Interviewer: What is the target?

Designer: It is ferredoxin III from Pseudomonadota, or possibly one domain of it. Ferredoxins are small iron-sulfur proteins that carry electrons.

Interviewer: The binder is a nanobody, and both chains are numbered sequentially, without an antibody numbering scheme.

The target sequence is: MQTQTRDGRAWTPDYLLAIDARVCIGCGRCYKVCGRGVMTLMGVTDEDELVDPDEDDIERKVMALVDAGACIGCGACARVCPTNCQRHGAA

The starting nanobody is: QVQLQESGGGLVQAGSSLRLACAATGSIDSIFLMGWYRQAPGKQRGMVAFIDDDGEIHYADSVKGRFTISRDNAKNTVYLQMNSLKPEDTATYYCHASELSPYHYYGPTYAYWGQGTQVTVSS

In silico complex, binder last:
Amino acid sequence: MQTQTRDGRAWTPDYLLAIDARVCIGCGRCYKVCGRGVMTLMGVTDEDELVDPDEDDIERKVMALVDAGACIGCGACARVCPTNCQRHGAA
Amino acid sequence: QVQLQESGGGLVQAGSSLRLACAATGSIDSIFLMGWYRQAPGKQRGMVAFIDDDGEIHYADSVKGRFTISRDNAKNTVYLQMNSLKPEDTATYYCHASELSPYHYYGPTYAYWGQGTQVTVSS
């Protein structure tokens, strides 16, 4: 799907498709710039399961894609990701 | 352009300490984040500890209070001090560095990985 800037220049959304939990460091930068609830903090267990980040026995925290439909494809999350763990593309 | 060399791994008893080091050489001026991932057999790789050029630090929940990451910018080296080691800490530890894109708009362009160093903690 193609859209436009305010002055009519063509713009193609670049949607968040995936976050690689093996590389994500859980910093939350993507969440802060997004503001649309597309991704959220989750916990990873020692069995590699995604759980509520407040669970007692988690190994680490990562950002996880939880509402892909809220993504407008602005690309801001890619620009702030420090480990380049995100994949973007067309919907 | 950037090479990472880990050192300091080994076989130790539970409750012992080890200090890992990762030295970066090459075109290192734009590296802004360094740290460690680990991978145990049969498990996914996961972050352990990271430090950025502003000194912000991130730890995995399982290592908080036991591991300390530090950076010596003069030597382009990060250290991971691992105290109170547990058998669950047994893994291959990989140094990782992130380099900024020249244009910033695209985030880090390059990620660099060390060859890995084995840490084995016996009970």

Where is the site?

Designer: It includes the target's loops around V23, I25 and P82, the helical residues R29 and R79, and a strand running from E59 to K61. The nanobody meets it with both its framework and its CDR loops. Every structure and outcome here is computed, and no experiment backs any statement about binding.

Interviewer: With the starting design as the reference, what does G107S in CDR3 do?

Designer: It is predicted to destabilize the complex severely. The binder's G107 has no consistent contact with the target, yet with serine there the nanobody cannot be placed reliably. Contacts don't explain this, though the loop may need a backbone shape that glycine allows.

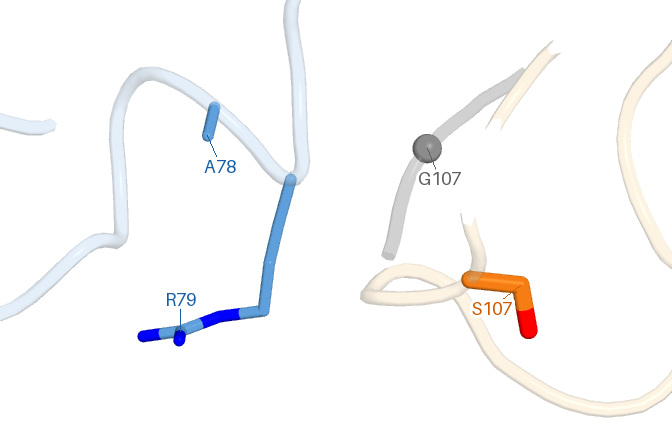
G107S is overlaid on the earlier pose near target A78 and R79, with the old side chain gray, the new one orange and target residues blue. Here and below, any dashes link polar atoms that lie close in one sampled model; the discussion ignores those that don't recur across predictions.

Interviewer: What about Y105D, in the same loop?

Designer: Binding is predicted to be strongly impaired. The tyrosine only grazes the target's R79. Aspartate could in principle pair with that arginine, but no dependable pose emerges, so a nearby opposite charge appears not to replace what tyrosine provides.

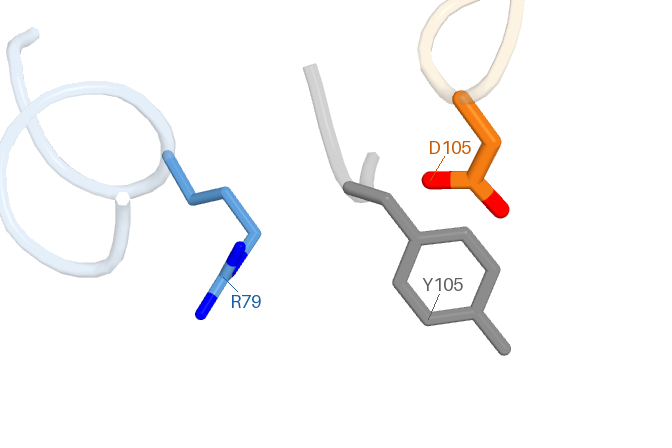
Y105D is laid onto the earlier pose beside target R79.

Interviewer: How does H58Y in CDR2 fare?

Designer: It is predicted to destabilize the complex greatly. The histidine rests against the target's I25 and C27, whereas the tyrosine design has no well-defined placement. The larger ring may not fit against that loop.

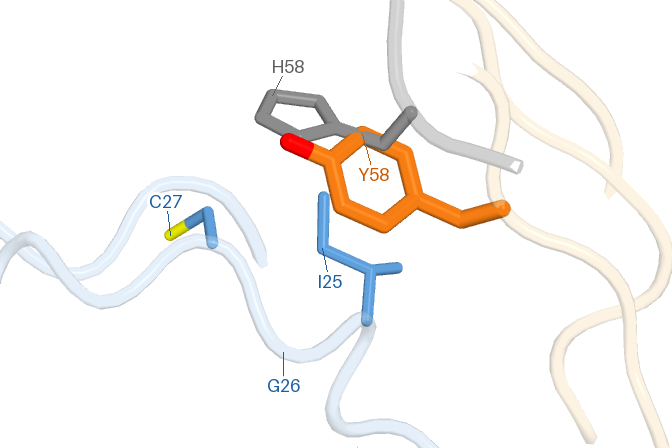
H58Y is shown with target I25, G26 and C27.

Interviewer: And Y105W?

Designer: The prediction is that it badly impairs binding. Tryptophan keeps an aromatic ring where tyrosine brushes the target's R79, but the pose becomes uncertain. Aromatic character alone seems insufficient.

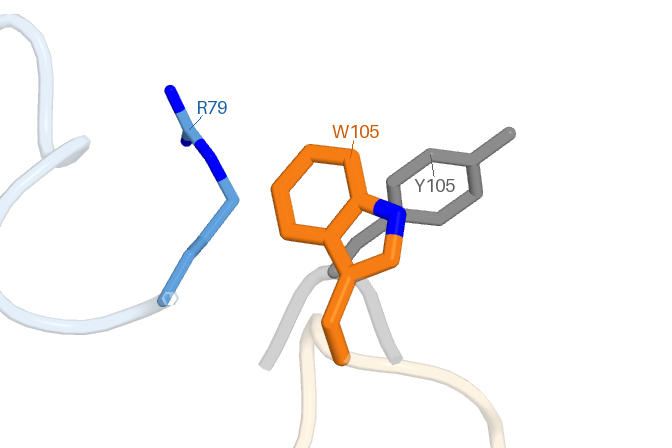
Y105W appears with target R79, superposed on the earlier pose.

Interviewer: What happens with S98V in CDR3?

Designer: The complex is predicted to be heavily destabilized. The serine forms a hydrogen bond to the backbone of the target's P82, while valine gives no trustworthy arrangement. Valine is bulkier and has no hydroxyl, and a close polar fit there could be sensitive to either change.

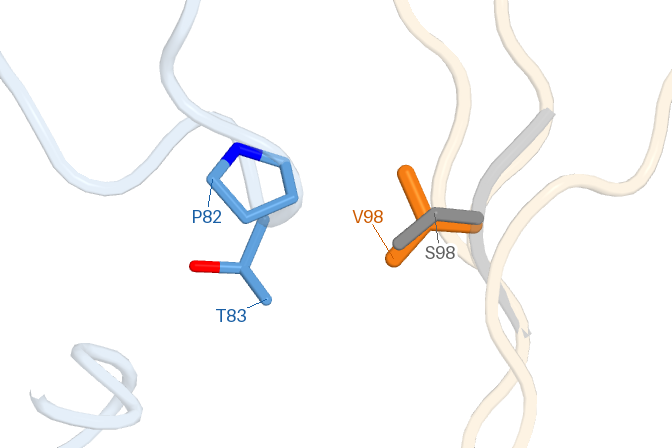
S98V is overlaid on the earlier pose next to target P82 and T83.

Interviewer: Does Y105E change anything?

Designer: It is predicted to impair binding sharply. Glutamate reaches farther than aspartate, but the light touch on the target's R79 again gives way to an unresolved pose. Neither acid offers evidence of a useful salt bridge.

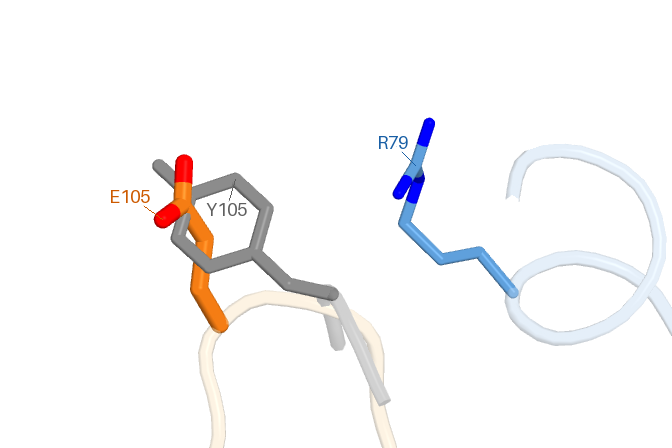
Y105E is set onto the earlier pose alongside target R79.

Interviewer: What comes of E56D in CDR2?

Designer: It is predicted to destabilize the complex substantially. The glutamate sits just within reach of the target's R29, and with aspartate the docking is unreliable. The charge is unchanged, so the shorter reach may be responsible, although that faint contact hardly accounts for so large a loss.

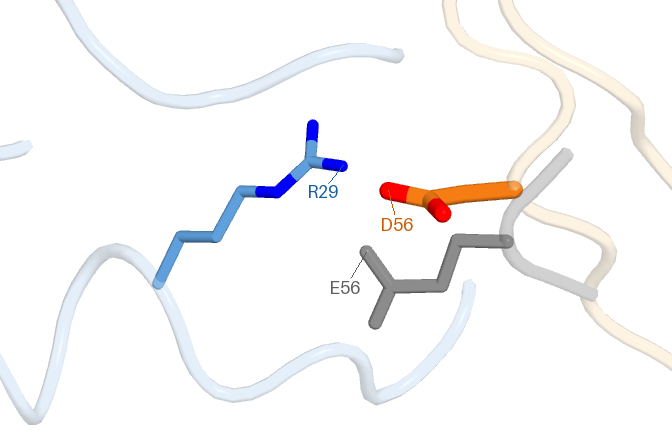
E56D is shown beside target R29.

Interviewer: And H96N, at the base of CDR3?

Designer: This edit is predicted to improve binding, and the design becomes the reference. The histidine skims the target's T83, and the asparagine has no lasting target contact. The gain appears elsewhere, as the binder's T109 forms a hydrogen bond to the backbone of the target's N84. The smaller residue may let CDR3 settle into a better position.

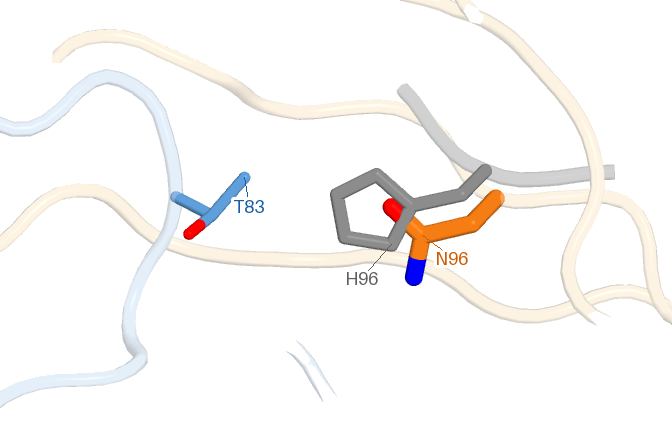
H96N is shown with target T83.

Interviewer: With H96N carried forward, what does P108L in CDR3 do?

Designer: It is predicted to impair binding severely. The proline lies at the edge of the target's N84. The leucine contacts the target's I19, A21, L50 and A64, but the nanobody now sits in a different pose. Those hydrophobic contacts therefore belong to another, poorer arrangement. Proline's rigidity may help hold the loop in its original shape.

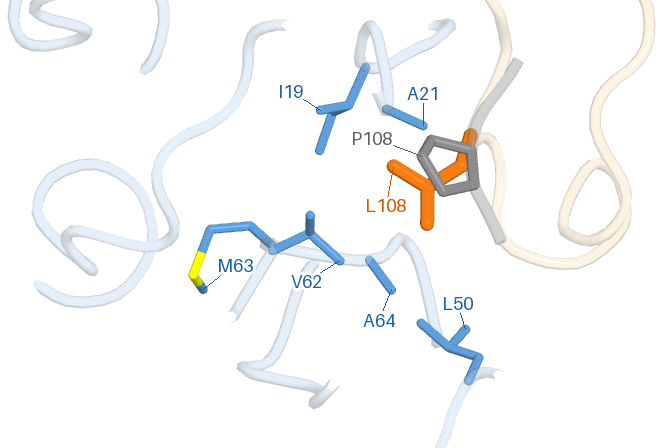
P108L is shown with the old binder laid onto the new pose, among target I19, A21, L50, V62, M63 and A64.

Interviewer: How about S98T?

Designer: The complex is predicted to be greatly destabilized. Threonine keeps a hydroxyl that could replace serine's bond to the target's P82 backbone, yet no credible pose results. Its extra methyl group may crowd the spot, which would fit the valine result too.

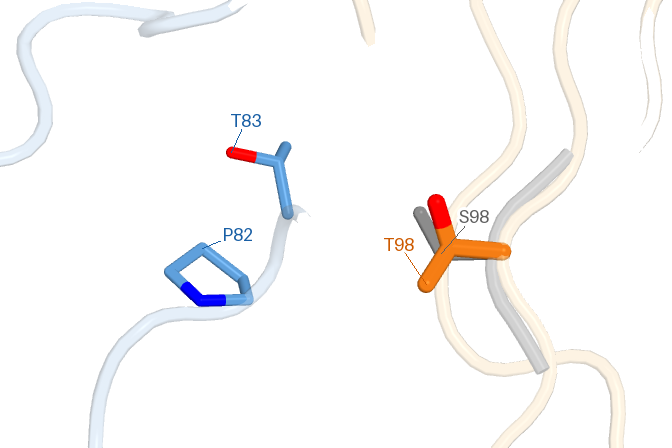
S98T is superposed on the earlier pose near target P82 and T83.

Interviewer: And S98N?

Designer: It is predicted to impair binding drastically. Asparagine can donate hydrogen bonds, but in place of serine's link to the target's P82 there is no settled interface. All three replacements are larger than serine, which suggests that size matters even when polarity is kept.

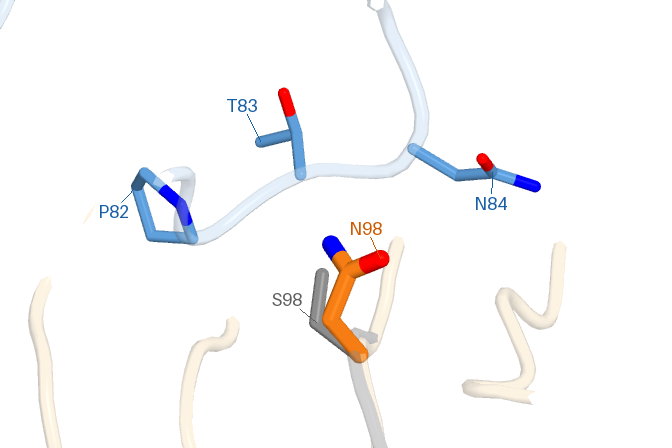
S98N is laid onto the earlier pose with target P82, T83 and N84.

Interviewer: What is the outcome for Y105F?

Designer: It is predicted to destabilize the complex strongly. Only the hydroxyl is removed from a residue in marginal contact with the target's R79, and the placement still becomes uncertain. Together with the acids and tryptophan, this suggests a need for tyrosine's particular combination of ring and hydroxyl, perhaps to shape CDR3. The target contact alone doesn't explain it.

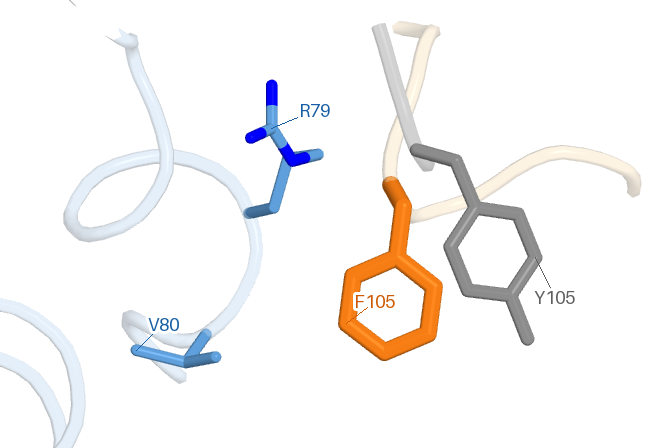
Y105F is overlaid on the earlier pose by target R79 and V80.

Interviewer: What does T109Y in CDR3 do?

Designer: Binding is predicted to be badly impaired. The threonine lies against the target's P82 and hydrogen-bonds to the N84 backbone, while the tyrosine design finds no reliable position. Tyrosine carries its hydroxyl much farther out, so it probably cannot keep that close fit.

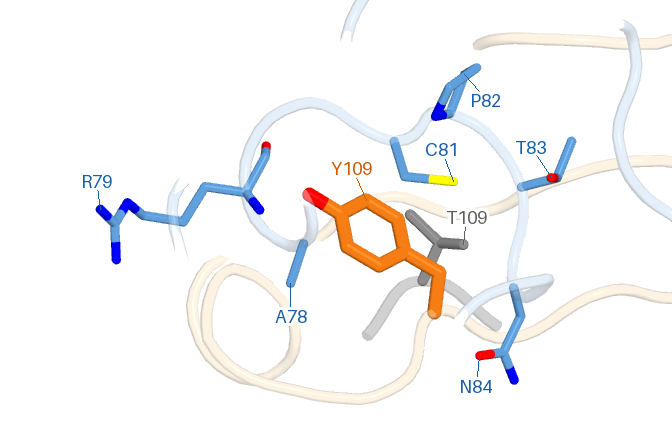
T109Y is set onto the earlier pose among target A78, R79, C81, P82, T83 and N84.

Interviewer: And F50S in CDR2?

Designer: It is predicted to destabilize the complex severely. The phenylalanine presses against the target's I25, and with serine the binding arrangement is unresolved. A small polar side chain would probably leave that hydrophobic surface poorly covered.

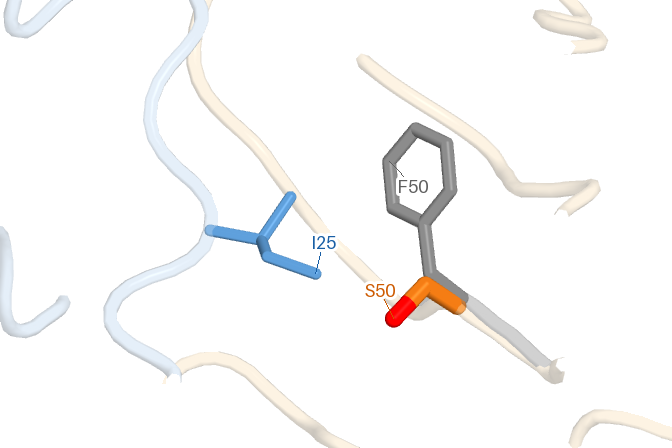
F50S appears with target I25, superposed on the earlier pose.

Interviewer: How does E56D behave now that the reference contains H96N?

Designer: Here too it is predicted to impair binding greatly. In this reference the glutamate forms a salt bridge with the target's R29, and aspartate leaves the pose in doubt. Losses on both backgrounds suggest that the acid's length matters as well as its charge.

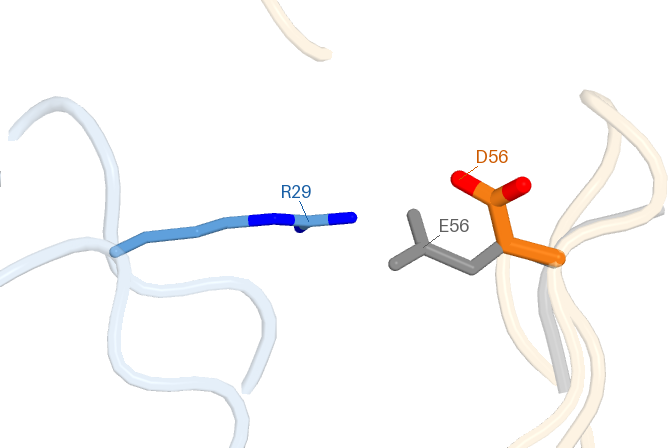
E56D is laid onto the earlier pose beside target R29.

Interviewer: What about D52F in CDR2?

Designer: It is predicted to stabilize the complex, so this design becomes the reference. The aspartate forms a salt bridge with the target's R29, whereas the phenylalanine nestles against I25, R29 and P82. The binder's H58 loses its contact with I25, but E56 still pairs with R29. A ring that spans two hydrophobic residues and lies against the arginine seems worth more than a second acid there.

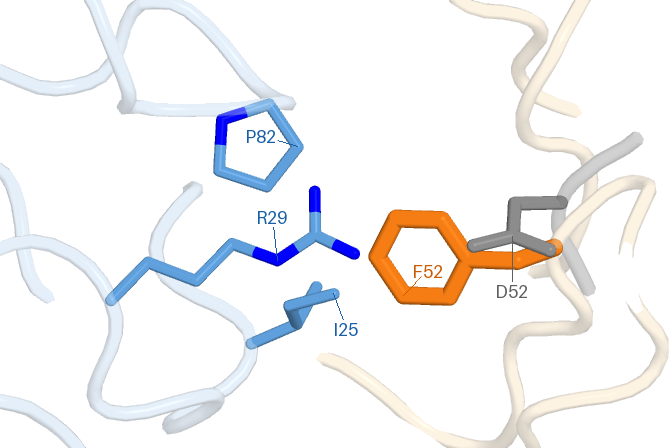
D52F is shown with target I25, R29 and P82.

Interviewer: Which design is best overall?

Designer: The one with D52F/H96N. It is predicted to bind far better than the starting nanobody, and its interface is modelled with confidence.

Its sequence is: QVQLQESGGGLVQAGSSLRLACAATGSIDSIFLMGWYRQAPGKQRGMVAFIFDDGEIHYADSVKGRFTISRDNAKNTVYLQMNSLKPEDTATYYCNASELSPYHYYGPTYAYWGQGTQVTVSS

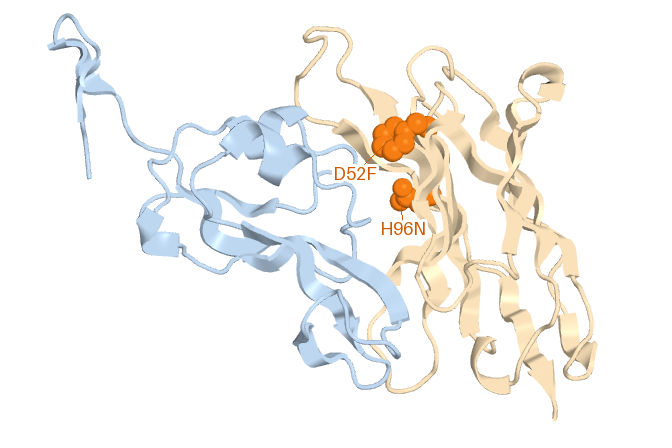
The whole final complex is shown with the target pale blue, the binder pale orange and the side chains that differ from the start as orange spheres.

Interviewer: So what does this target want from a binder?

Designer: The predictions favor hydrophobic cover for the target's I25 and P82. The binder's F50 and F52 provide it, alongside M47 at I25 and F32 and L33 at P82. Next to that patch, they favor glutamate at binder position 56 to reach the target's R29, and histidine over tyrosine at 58, against C27.

For the target's backbone at P82 and N84, they favor the small hydroxyl residues S98 and T109, with asparagine over histidine at binder position 96. The framework also contributes. The binder's Y37 meets the target's R22 and V23, and its R38, D61 and S62 make salt bridges and hydrogen bonds along E59 to K61. No edit probes those positions, so their preferences are unknown.

The predictions argue against enlarging binder positions 58, 98 or 109, shortening E56, or giving up the ring at 50. They also favor keeping Y105, G107 and P108, which make little or no contact with the target but may give CDR3 the shape this site needs.